# Designing a minibinder for an Ecp2 effector domain

The target is an Ecp2 effector domain-containing protein from Pseudogymnoascus. Its site spans strands and neighboring loops, mixing hydrophobic and charged side chains.

Target sequence: MVKMAPPRILIALASMIAVASASYPEFTPGKGMPSLEELGLTSEQLFTTPPPALVPRDDQYTLHTRCRSPSEGSEYLASVDDVIACYNYLVALGDYTCRERDLCYIGSAKITGMSRNRHIWTWGVPYVFATVKCWDAALGLQWIFTNCNEGGKVLGYKEVGGGEYLLAATRSTIIFAGPGGDDRPVDLWESS

Starting binder, 63 residues: VNYDPNDEDLIDAAFWYLTGNEKMARKTYKKLRKKYSREDALLILLHLFGDYEMYQYYKERFR

In silico complex, binder last:
Amino acid sequence: MVKMAPPRILIALASMIAVASASYPEFTPGKGMPSLEELGLTSEQLFTTPPPALVPRDDQYTLHTRCRSPSEGSEYLASVDDVIACYNYLVALGDYTCRERDLCYIGSAKITGMSRNRHIWTWGVPYVFATVKCWDAALGLQWIFTNCNEGGKVLGYKEVGGGEYLLAATRSTIIFAGPGGDDRPVDLWESS
Amino acid sequence: VNYDPNDEDLIDAAFWYLTGNEKMARKTYKKLRKKYSREDALLILLHLFGDYEMYQYYKERFR
């Protein structure tokens, strides 16, 4: 019974368990993106680094932007802090080439990029992935968390790289499944 | 088929697909179906997503 004196210590140590729950979410790079170990970084550094303010190198990145409201998908809103952690990762990458699809997963945040193929759909011409510097992706993400922050939650997209790349920030969800990978639209649309 | 690659309905459908939000992906696809056939909507989105291999696969399937 005196051995139950630890319950009050456990309650005080539950504050330390709350400290453990305040440990930083695990970072997962997108496929083919550098790990934090490769960069000499930690998840803690991503969350504790004040986000630097980037200045656009080119004033023509205002093609397509959208903030999504909670009524359009409240379950897919990401914590702004998690989005900013991904932003710090993209800033650290700088001139590294950001690859298409998933770039960063951390906490509730999933950061995704997509080529905009508006100029290459001609018959018989092979697709060429558009590439952007991760600095440009970070600039797009800065716009999103600056303009689409609604009560500490974020959902939105922005075109970057002169309109060649669409950057999206959303809540991380279950793994996206499809017949060859994660991003197949067919199952969703054929069932309609 | 002719389409506007800057059509915000197409960009919205692509966005919800990328997020994995099935409800919104289905909703925005139904909006596209007011403008495009099922086959055209799918092929346009696969082209906009940059998935040329899947675009070619479904183009042949719908032939």

All structures and binding outcomes here come from computer prediction, not measurement. Each design mutates the best binder so far, called the incumbent.

## Design 1

Q: Is A13->K + F49->L + M54->L predicted to be deleterious to binding?

A: Yes, deleterious. In the starting binder, A13 (helix 1) grazes target W189, F49 (helix 3) rests on target M114, and M54 (helix 4) on target R184. The variant cannot be placed reliably, so contacts cannot explain the loss.

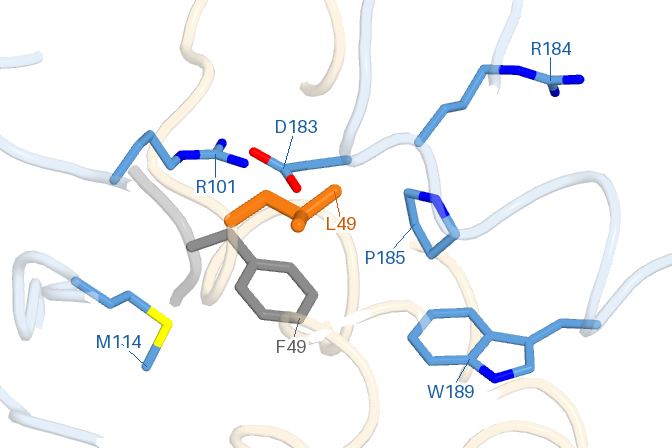
F49->L overlaid on the earlier pose near target M114 and R184, with the old side chain gray, the new orange and target residues blue. The close-ups each come from a single predicted structure, whose polar contacts are dashed; only those that persist from model to model count as bonds in the text.

## Design 2

Q: Does A13->S + F15->L + Y17->Q improve predicted binding over the incumbent?

A: No, it declines. On binder helix 1, F15 lies against target R68, L155, G156, Y157 and A168, and Y17 against target R184, P185 and W189. Losing both rings may cost packing, but no dependable pose emerges to check.

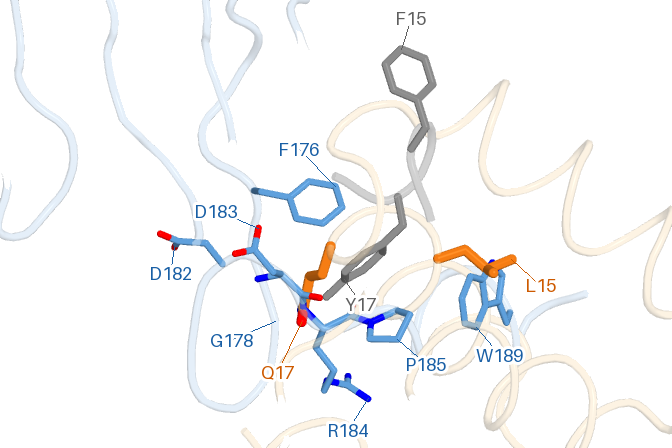
Y17->Q and F15->L overlaid on the earlier pose, with target R184, P185 and W189.

## Design 3

Q: Does N6->D + T19->V retain less predicted affinity than the incumbent?

A: No, it holds more and becomes the incumbent. Binder loop residue 6 keeps its hydrogen bond to target H64, while those to target R116 and R118 become salt bridges, as suits a carboxylate between arginines. On helix 1, V19 keeps target T170 and adds Y76. Either mutation could be responsible.

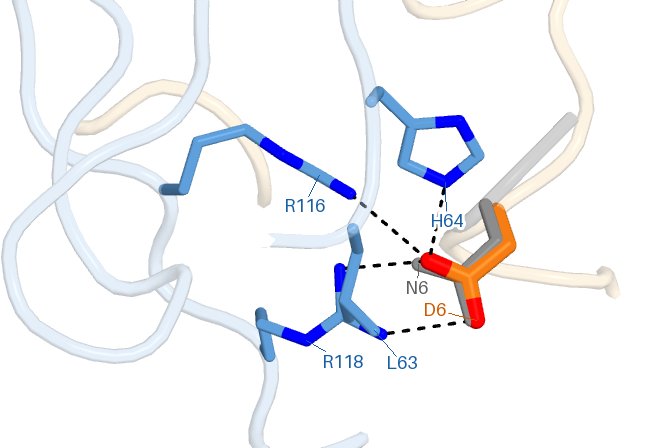
N6->D beside target H64, R116 and R118.

## Design 4

Q: Is D6->T + F49->M expected to harm binding?

A: Yes, it is harmful. Uncharged binder T6 stays by target H64 but forfeits both salt bridges, a plausible cost. Binder M49 leaves target M114 and R116, making a backbone hydrogen bond to target R101 as the pose shifts.

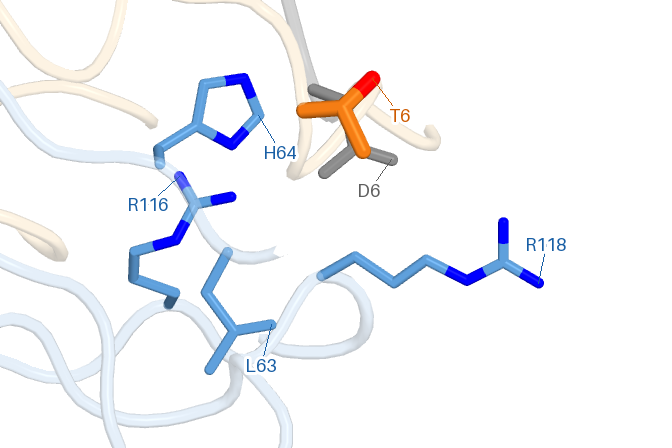
D6->T beside target H64, R116 and R118.

## Design 5

Q: Compared with the incumbent, does A13->G + F15->L bind better in the model?

A: No, binding declines. Binder L15 keeps target L155 and Y157 but loses R68, G156 and A168, suggesting leucine is too small here. G13 loses a faint contact with target W189 and may loosen helix 1. The binder also shifts.

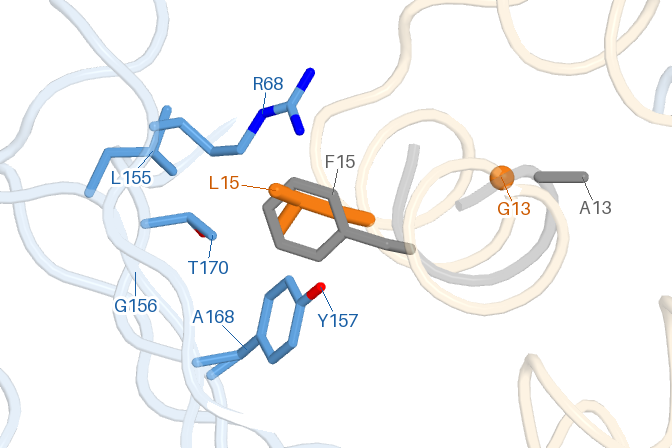
F15->L and A13->G, with target L155, Y157 and A168.

## Design 6

Q: Does R26->T + F49->Y have less computed affinity than the incumbent?

A: No, about the same, so the incumbent stays. Residue 26 on binder helix 2 exchanges a hydrogen bond to target S191 for a brush with L188. Binder Y49 loses steady contact with target M114 and R116. These contacts appear dispensable.

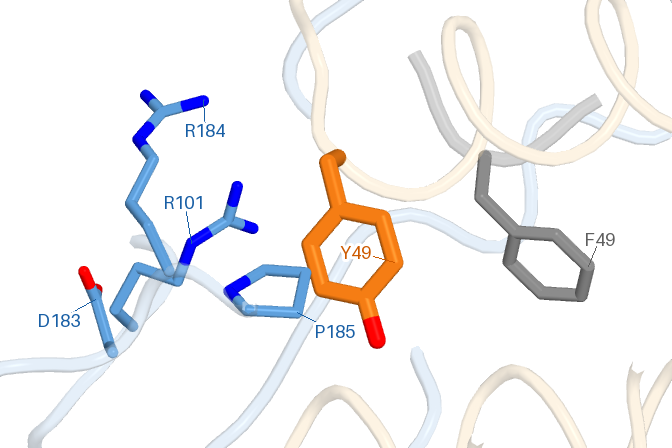
F49->Y near target R101 and R184, with the old binder overlaid on the new pose.

## Design 7

Q: Is I11->H + Y52->M deleterious to predicted binding?

A: Yes, severely. Binder I11 (helix 1) nestles against target H64, R116 and Y157, and Y52 (helix 4) against target Y127. A polar ring may fit poorly in isoleucine's place, but the variant's placement is too uncertain to tell.

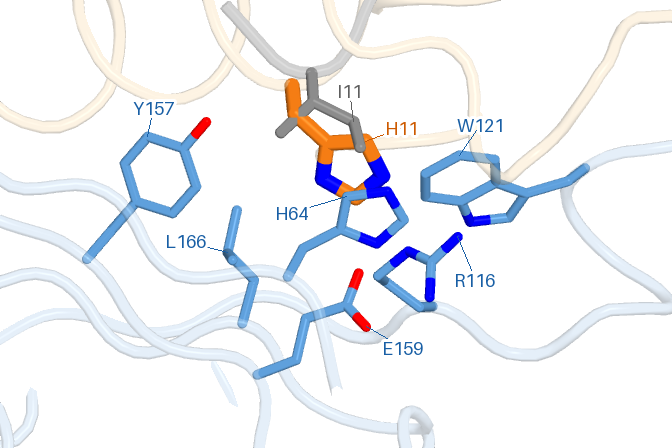
I11->H among target H64, R116 and Y157.

## Design 8

Q: Does Y17->H + L48->A improve on the incumbent's modelled binding?

A: Yes, and both mutations carry forward. The smaller binder H17 keeps target P185 and W189 and gains D183, losing M114 and a hydrogen bond to R101. Residue 48 (helix 3) keeps its backbone hydrogen bond to target N117, which needs no particular side chain. These contacts do not clearly explain the gain.

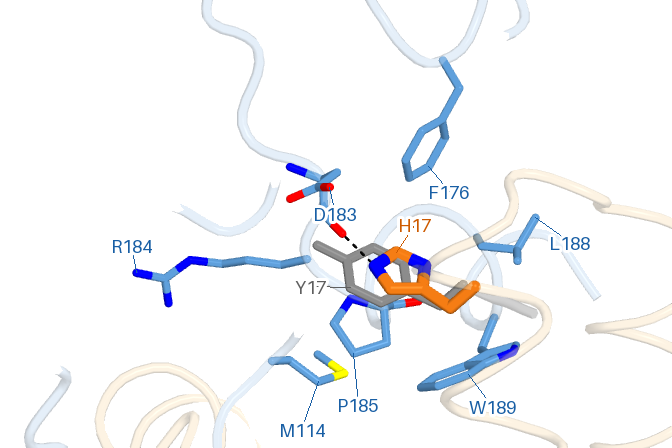
Y17->H near target D183, P185 and W189.

## Design 9

Q: Does D6->G + L18->A retain less predicted affinity than the incumbent?

A: Yes, far less. Binder G6 loses the hydrogen bond to target H64 and the salt bridge to R118. On helix 1, L18 covers target T112, G113, M114, L166 and A168, whereas alanine reaches only M114, though the backbone bond to target K110 survives. The pose shifts, perhaps because two anchors go together.

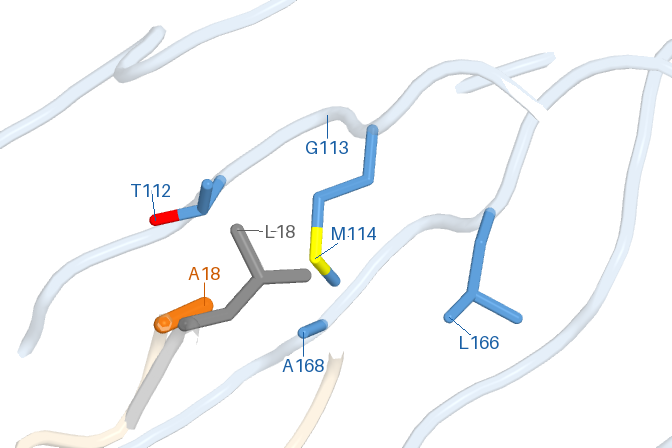
L18->A facing target T112, M114, L166 and A168.

## Design 10

Q: Is I11->Q + A14->Q predicted to damage binding?

A: Yes, greatly. Binder Q11 gains hydrogen bonds to target H64 and E159 but loses L166. Q14 (helix 1) hydrogen-bonds to target S115 and R116, where alanine only skims M114 and L166. The pose moves and binder D6 loses its H64 bond. New polar bonds apparently cannot replace a snug hydrophobic fit.

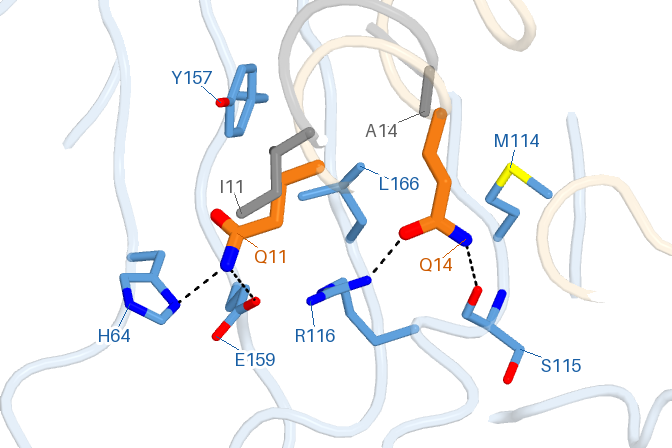
I11->Q and A14->Q, with target H64, S115, R116 and E159.

## Design 11

Q: Against the incumbent, is computed binding improved by D12->A + N21->L?

A: No, it falls sharply. Alanine on binder helix 1 cannot make D12's salt bridge to target R66 or hydrogen bond to Y157. Loop residue L21 keeps target Y76 and adds T170, but the binder shifts and its F15 leaves target L155 and G156. D12 may help hold the helix in register.

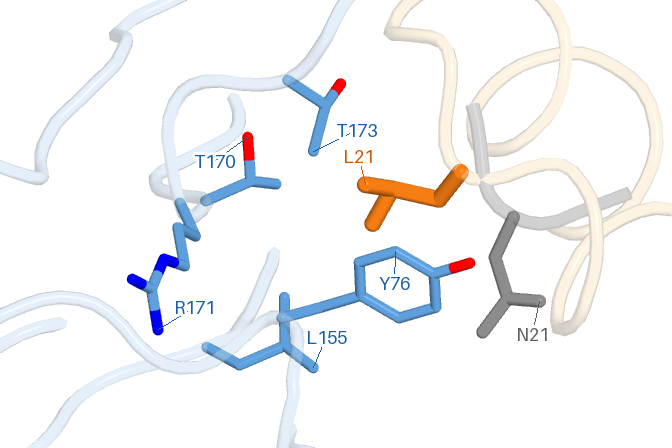
N21->L near target Y76 and T170.

## Design 12

Q: Is D12->S + F15->A + N21->P expected to retain less affinity than the incumbent?

A: Yes, much less. The binder loses the charge facing target R66 and the ring lying on target L155 and Y157, while proline constrains the loop beside target Y76. With no trustworthy pose, the causes remain unresolved.

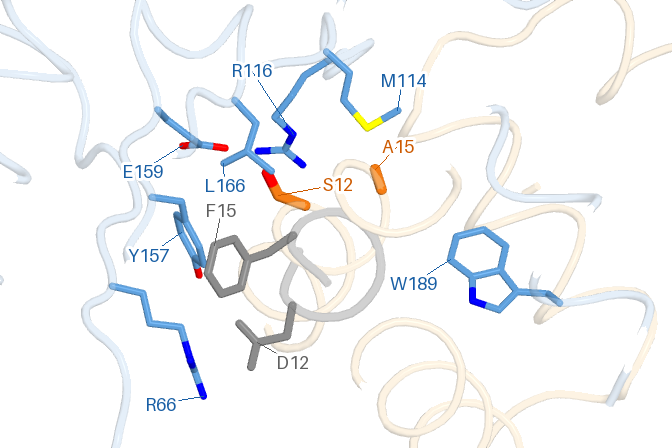
F15->A and D12->S overlaid on the earlier pose, with target R66 and Y157.

## Design 13

Q: Is V19->T + Y29->F + H47->Q deleterious in the prediction?

A: No, it is advantageous and becomes the incumbent. Binder residue 19 reverts to threonine, keeping target T170 but losing Y76 and a backbone bond to K110. F29 (helix 2) releases target W189, and Q47 (helix 3) moves from target I120 to W121. Mostly contacts are lost, leaving the gain unexplained.

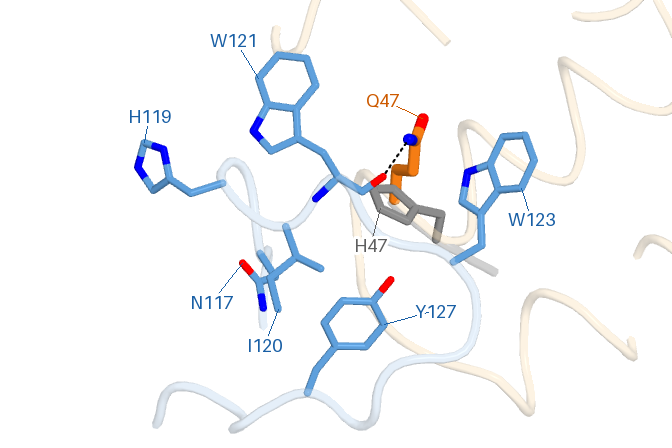
H47->Q near target I120 and W121.

## Design 14

Q: Does I11->R + Q47->I give better predicted binding than the incumbent?

A: No, far worse. Binder R11 hydrogen-bonds to target Y157 but loses L166 and brings positive charge near target R116, where repulsion is likely. Binder I47 trades target W121 for I120 and Y127, and D6 loses its hydrogen bond to target H64.

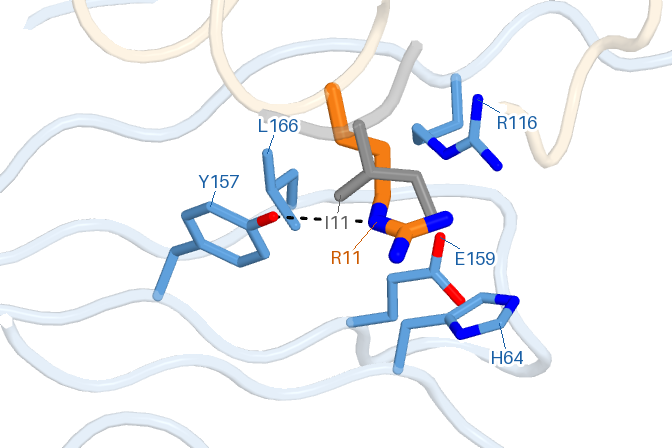
I11->R among target H64, R116 and Y157.

## Design 15

Q: Does E8->T + A14->R keep less modelled affinity than the incumbent?

A: Yes, less. Residue 8 on binder helix 1 only grazes target H64 either way. Binder R14 presses on target M114, the pose shifts, and D6 loses its salt bridge to target R118. As with glutamine, a long side chain at 14 may crowd the interface.

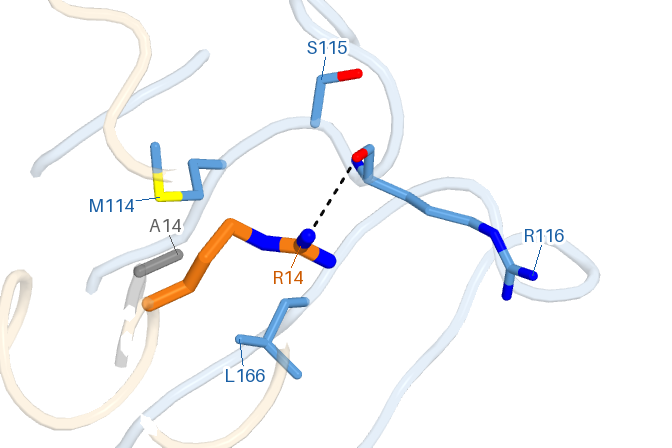
A14->R near target M114 and R116.

## What the target wants

Design 13 is the overall best, predicted to bind far better than the start, with a confidently modelled interface. It carries N6->D + Y17->H + Y29->F + H47->Q + L48->A.

Final sequence: VNYDPDDEDLIDAAFWHLTGNEKMARKTFKKLRKKYSREDALLILLQAFGDYEMYQYYKERFR

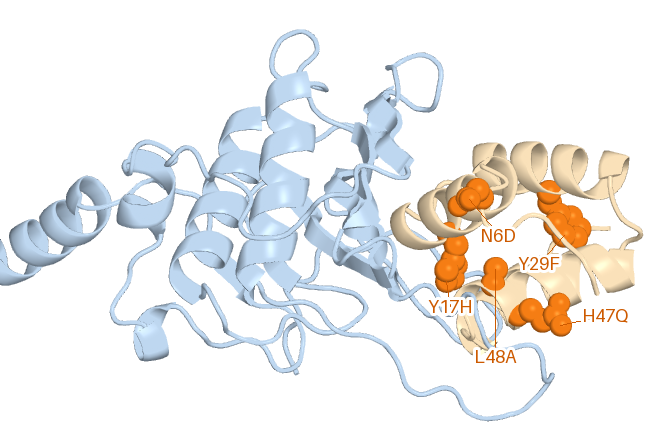
The final complex, target pale blue and binder pale orange, with side chains that differ from the start as orange spheres.

No mutation is tested alone, so each preference is an inference. The predictions favor a hydrophobic face on binder helix 1: I11 against target Y157 and L166, aromatic F15 over target L155, G156, Y157 and A168, and L18 on target T112 and M114. Aspartates flank it, binder D6 engaging target H64 and R118, and D12 bonding to target Y157.

At the edges, the favored binder has H17, now hydrogen-bonded to target R101, Q47 against target W121, and A48 paired through its backbone with target N117. The predictions argue against polar or positive residues at binder position 11, bulk at 14, shrinking 15 or 18, and removing either aspartate.